# Side-chain swaps in a nanobody against a histidine kinase

The surface this nanobody covers, on a histidine kinase from Hyphomicrobiales, is made of two helical stretches and their neighboring loops. It mixes leucines and a phenylalanine with lysines, aspartates and uncharged polar residues.

Target sequence: METLKSKPEESKAQQELGDETFMSAADLRNYMTEMQMAKATKSVEGMDRAEKARQDLVKRLAEPIDLTPERLKEILQPLKSKLRAAAERGQTELMVMRFPNALCTDHGRAINNSDQAWPETLTGRPRQAYELWRDQLRSAGFRLSAIIIEWPGGLPGDVGFFLKWGDTKK

Starting nanobody: QLQLVESGGGLVQAGGSMRLSCAASGSGRIYSAGWHRQAPGKQRELVAAILVLGTSYDDSVKGRFTISRDNTKNTVYLQMNSLKVEDTAVYYCARLNLLTNRPDYWGQGTQVTVSS

The predicted pose of the binder on its target:
Amino acid sequence: METLKSKPEESKAQQELGDETFMSAADLRNYMTEMQMAKATKSVEGMDRAEKARQDLVKRLAEPIDLTPERLKEILQPLKSKLRAAAERGQTELMVMRFPNALCTDHGRAINNSDQAWPETLTGRPRQAYELWRDQLRSAGFRLSAIIIEWPGGLPGDVGFFLKWGDTKK
Amino acid sequence: QLQLVESGGGLVQAGGSMRLSCAASGSGRIYSAGWHRQAPGKQRELVAAILVLGTSYDDSVKGRFTISRDNTKNTVYLQMNSLKVEDTAVYYCARLNLLTNRPDYWGQGTQVTVSS
């Protein structure tokens, strides 16, 4: 059954290291897990763990990374794979980064209001991701959108960066 | 806005060596780049490329030319050894897009003339 659907098993450590180098995928996954557990249990202890996980992710993403060619290779390989897979499914956009709005100086207000100055509010690795798109990817026709993707308690939550390559005209 | 400026061209005797430089100014770093050349009456052709994942060379220059990158100076080089008269051309530097590998910025070109 699984031979046609099985993908070659890449080393999980290699894939996780690539994601961990810039996107902090393991920290993001832990944060999202703790948020879900807190919602399910509705406990003070669960809420405390979720908040600690969020703060840990924020601390990691607040530290810029020197974008040497070696680190770019680690970022670009999985990005190229995800873009190819999304395009093969007929998609014209892909979420490439998710982060807490604490990494915006205004906690996401400019993004939420579609204020054109929103890039000036970015800090840390989200700022680096924006600059990488602006300086390296935009020239090939890729667009970048920032939106609020979660509304805990009706309030703006995490930000998502979406890379878009589809036609903007209907 | 990124600007690319080539330098290092000139006159050299056959069998000699020359090093071209491509310095970037403005916003944006060079991670991937190509050296292209255009002889009179001919189409511009790729000579050497340095990508994030490696280098490649046209067969006519393999073993004689070496492309390299200095990230601290945002500069790309082409070391040309064992030069031949047929290497005479205007040499252009281009930055290559990280996802498509196609040129997105070009320099003005520098003349290389190899005399016999």

Every structure here is computer-generated, and every effect on binding is predicted from those models rather than measured. Each variant is compared with the parent, the best design up to that point. Residues are numbered sequentially along each chain, not by an antibody scheme.

## p.Leu98Gly

Q: What happens when binder Leu98, in the CDR3 loop, becomes glycine?

A: Predicted affinity is far lower. Leucine rests against target Leu76 and Gln136, while the variant cannot be placed reliably. Removing the side chain probably leaves a hole in the interface.

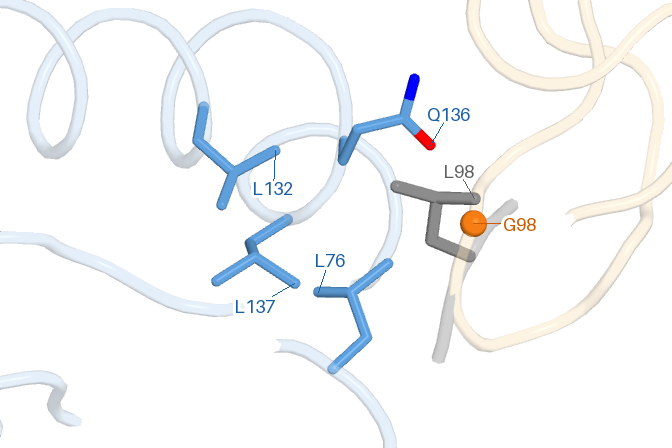
The p.Leu98Gly swap, with the old side chain in gray, the new residue in orange, and target Leu76, Leu132, Gln136 and Leu137 in blue. These views use one predicted model apiece and draw its polar contacts as dashes; some don't hold up in repeat predictions, and the text doesn't count them.

## p.Arg29Lys

Q: How does lysine compare with the binder's CDR1 Arg29?

A: It scores about level with the parent, and arginine stays. Both residues hydrogen-bond to target Gln136 through their backbone, which may explain the tolerance.

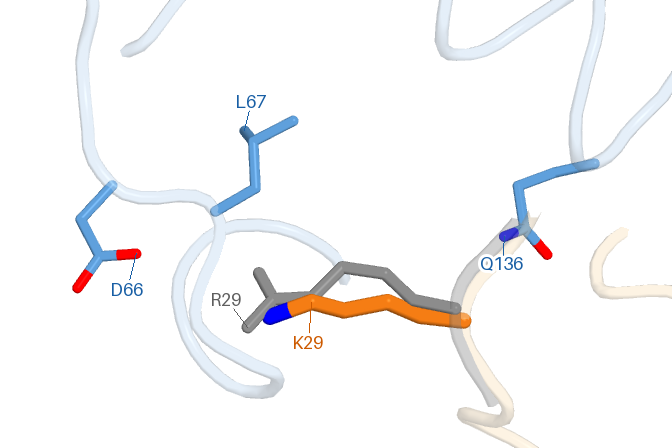
The p.Arg29Lys swap beside target Asp66, Leu67 and Gln136.

## p.Val52Glu

Q: What does a negative charge do at binder position 52, in CDR2?

A: The variant scores below the parent. Valine's contact with target Lys73 gives way to a salt bridge with Lys80, which may not repay the cost of partly burying a charge.

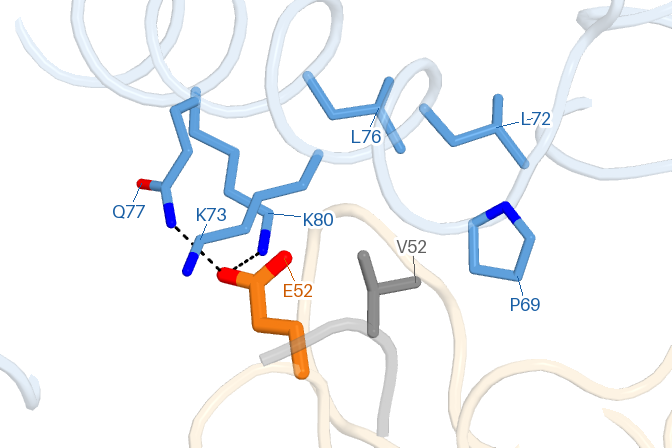
The p.Val52Glu swap among target residues including Lys73 and Lys80.

## p.Val52Ile

Q: And isoleucine at the same position?

A: Predicted affinity is essentially unchanged, so valine remains. Isoleucine still touches target Lys73 and also reaches Pro69, with no evident benefit.

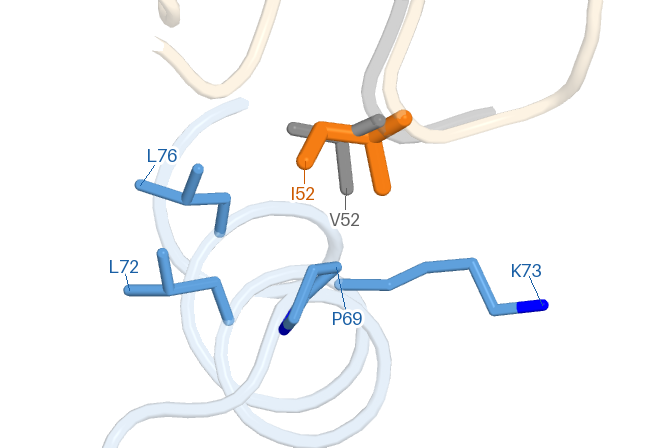
The p.Val52Ile swap with target Pro69, Leu72, Lys73 and Leu76.

## p.Leu98Asn

Q: How does asparagine fare in place of binder Leu98?

A: It scores far below the parent. Where leucine meets target Leu76 and Gln136, asparagine yields no dependable binding geometry. The two are similar in size, so polarity is a likely culprit.

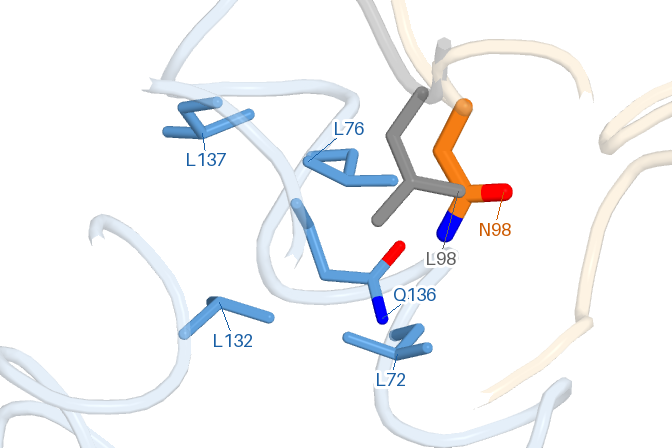
The p.Leu98Asn variant overlaid on the parent's pose, near target Leu72, Leu76 and Gln136.

## p.Leu98Tyr

Q: What about an aromatic ring there?

A: Predicted affinity is again much lower, and the model of the complex is uncertain. Tyrosine may be too bulky for the space leucine occupies by target Leu76 and Gln136.

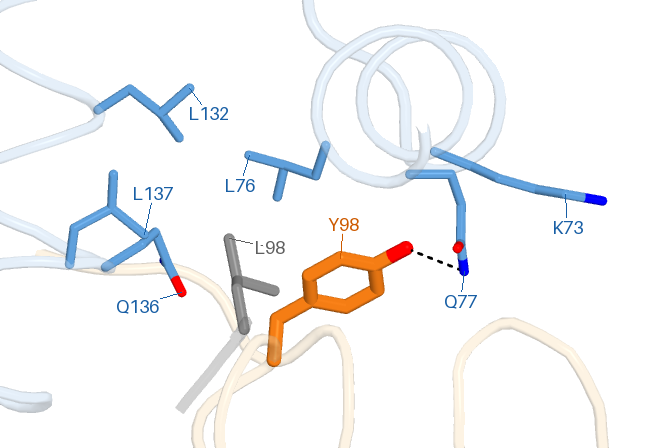
The p.Leu98Tyr swap with target residues including Leu76, Gln136 and Leu137.

## p.Leu99Asn

Q: What follows when the neighboring binder Leu99 becomes asparagine?

A: This variant scores far below the parent. Leucine nestles against target Lys80, Leu137 and Phe142, whereas the variant has no convincing placement. A polar amide probably suits this largely greasy patch poorly.

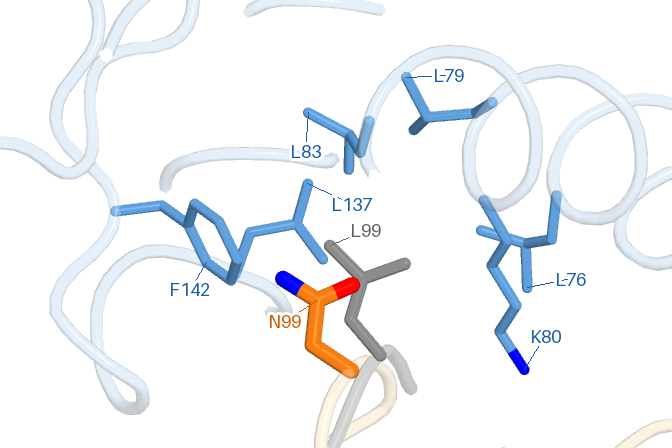
The p.Leu99Asn variant overlaid on the parent's pose, near target Lys80, Leu137 and Phe142.

## p.Val52Glu + p.Leu98His

Q: How do glutamate at binder position 52 and histidine at 98 behave together?

A: Predicted affinity is far lower. The original residues touch target Lys73, Leu76 and Gln136, but the new contacts cannot be modelled with confidence. Glutamate alone does less harm, suggesting that histidine adds to the damage.

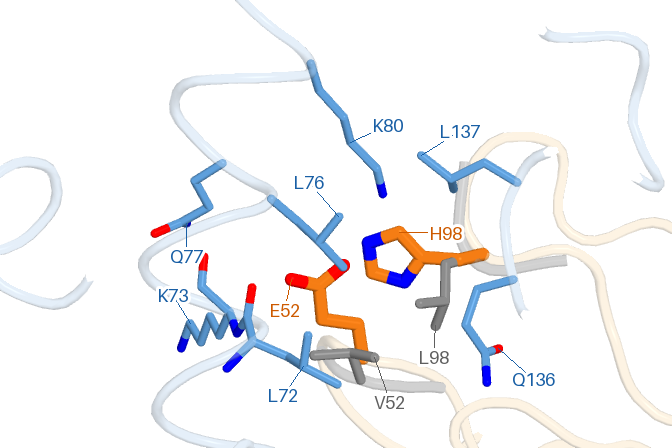
The p.Val52Glu + p.Leu98His variant overlaid on the parent's pose, near target Lys73, Leu76, Lys80 and Gln136.

## p.Leu53Asp

Q: What if the binder's CDR2 Leu53 becomes aspartate?

A: Predicted affinity is higher, and this variant becomes the parent. Both side chains lie against target Lys73. A negative charge plausibly complements that lysine, although no salt bridge appears.

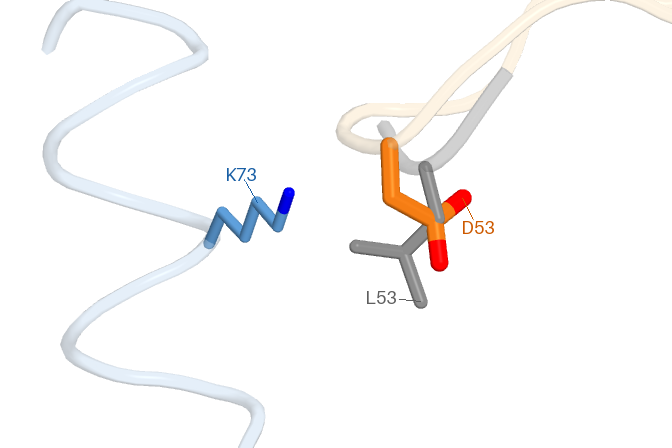
The p.Leu53Asp swap beside target Lys73.

## p.Ser32Asn

Q: What does asparagine do in place of the binder's CDR1 Ser32?

A: It scores above the parent and is carried forward. Neither residue touches the target consistently. Elsewhere, binder Val52 gains contact with target Pro69, and binder Asp53 loses its packing against target Lys73. The loops may settle differently, but the contacts leave the gain unexplained.

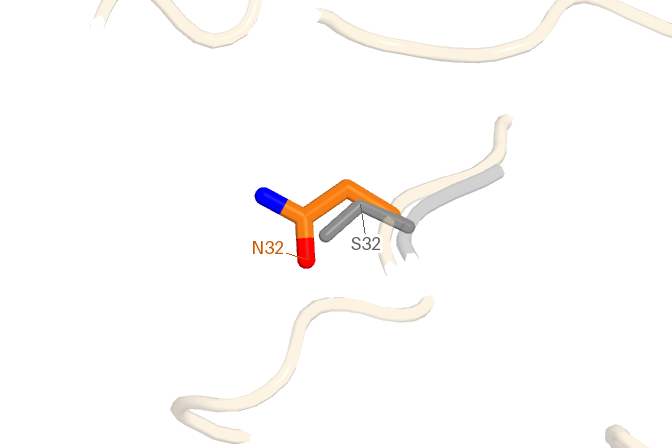
The p.Ser32Asn swap, with no target residue close enough to draw.

## p.Gly28Val + p.Ala33Val

Q: What comes of putting two valines into the binder's CDR1?

A: The pair gives higher predicted affinity, and both swaps join the parent. Binder Gly28 only grazes target Asp135 and Gln136, whereas Val28 sits against Asp135. Binder position 33 has no stable target contact before or after.

Binder Arg29 also gains a salt bridge to target Asp66 and a hydrogen bond to the backbone of target Leu67, while binder Val52 reaches target Leu72. The branched side chains may steady the loop, but neither swap can be credited alone.

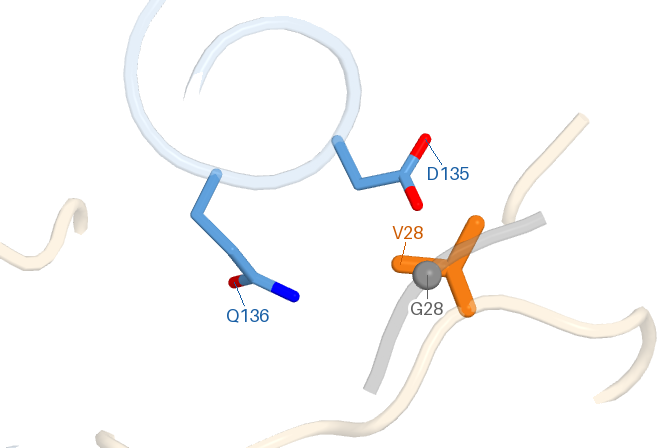
The p.Gly28Val swap beside target Asp135 and Gln136.

## p.Leu98Gln

Q: How does this parent respond to glutamine at binder position 98?

A: The variant scores below it. Glutamine keeps leucine's contacts with target Leu72 and Leu76 and its backbone hydrogen bond to Lys80, but loses Gln136. Binder Val52 also parts from target Leu72. A polar group seems a poorer match for these leucines.

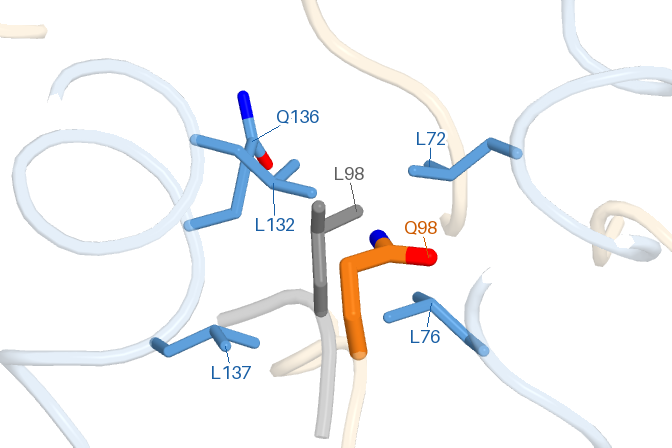
The p.Leu98Gln swap among target residues including Leu72, Leu76 and Gln136.

## p.Arg95Tyr

Q: What happens when tyrosine replaces the binder's CDR3 Arg95?

A: Predicted affinity is lower. Arginine hydrogen-bonds to target Gln136, Ser139 and the Asp135 backbone. Tyrosine leans on Gln136 and bonds only to it, and binder Asn97 loses contact with target Ala140. One hydroxyl probably cannot replace arginine's several donors.

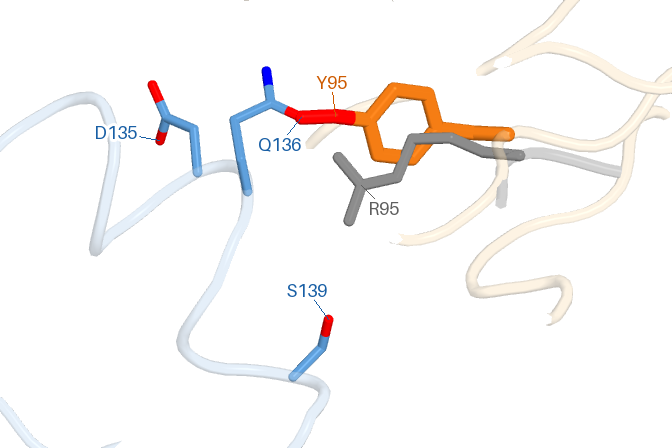
The p.Arg95Tyr swap with target Asp135, Gln136 and Ser139.

## p.Asp53Leu + p.Asn97Leu

Q: What if binder position 53 returns to leucine and Asn97 becomes leucine too?

A: Together they score below the parent. Binder Asp53 merely brushes target Lys73, while Leu53 meets target Leu76 and Gln77. Binder Leu97 touches target Ser139 and Ala140 but lacks asparagine's hydrogen bonds to Ser139 and the Gln136 backbone. Nearby packing shows both gains and losses. The missing bonds and charge may both matter, though their shares cannot be separated.

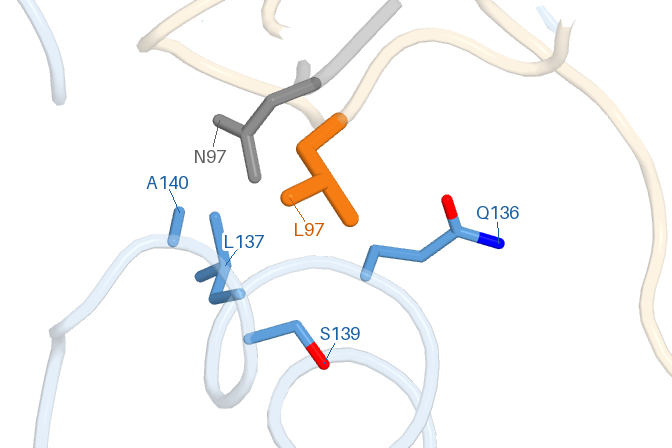
The p.Asn97Leu swap with target Gln136, Leu137, Ser139 and Ala140.

## p.Thr100Lys

Q: How does lysine fare in place of the binder's CDR3 Thr100?

A: Predicted affinity is far lower. Threonine only skims target Ala140 and Phe142, yet the variant has no trustworthy bound arrangement. Such light contacts do not explain the loss, though a long, charged side chain may fit badly beside this nonpolar patch.

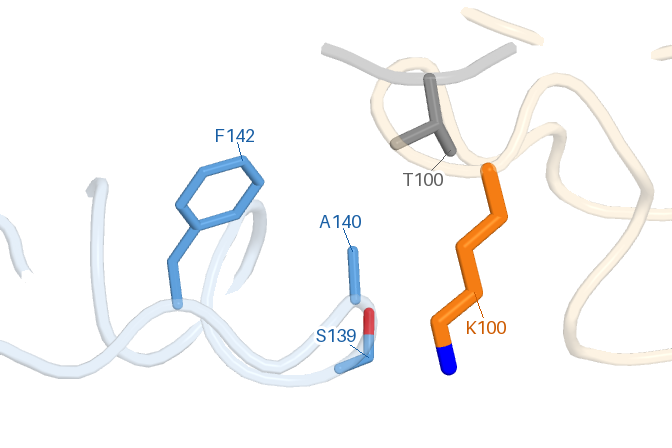
The p.Thr100Lys variant overlaid on the parent's pose, near target Ser139, Ala140 and Phe142.

## p.Gly28Val + p.Ser32Asn + p.Ala33Val + p.Leu53Asp

The best design overall carries these four swaps. It scores far above the starting nanobody, and its interface is modelled with confidence.

Final sequence: QLQLVESGGGLVQAGGSMRLSCAASGSVRIYNVGWHRQAPGKQRELVAAILVDGTSYDDSVKGRFTISRDNTKNTVYLQMNSLKVEDTAVYYCARLNLLTNRPDYWGQGTQVTVSS

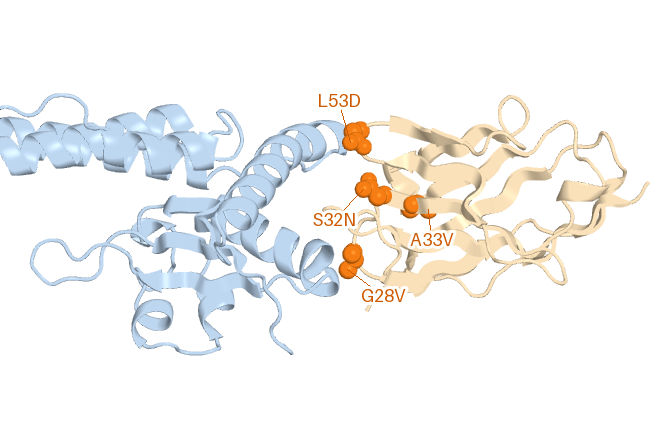
The final complex, with the target pale blue, the binder pale orange and the side chains that differ from the start as orange spheres.

## What this target wants from a binder

The predictions favor leucines at binder positions 98 and 99, covering target Leu72, Leu76, Leu83, Leu137 and Phe142. Beside them, they favor hydrogen-bonding side chains, binder Arg95 and probably Asn97, facing target Asp135, Gln136 and Ser139.

In the binder's CDR2, they favor valine or isoleucine at 52 and aspartate at 53. In CDR1, they favor Asn32 and the Val28 and Val33 pair, with which Arg29 reaches target Asp66.

The binder swaps to avoid, on these predictions, are glycine, polar or aromatic residues at 98, asparagine at 99, tyrosine at 95, glutamate at 52 and lysine at 100.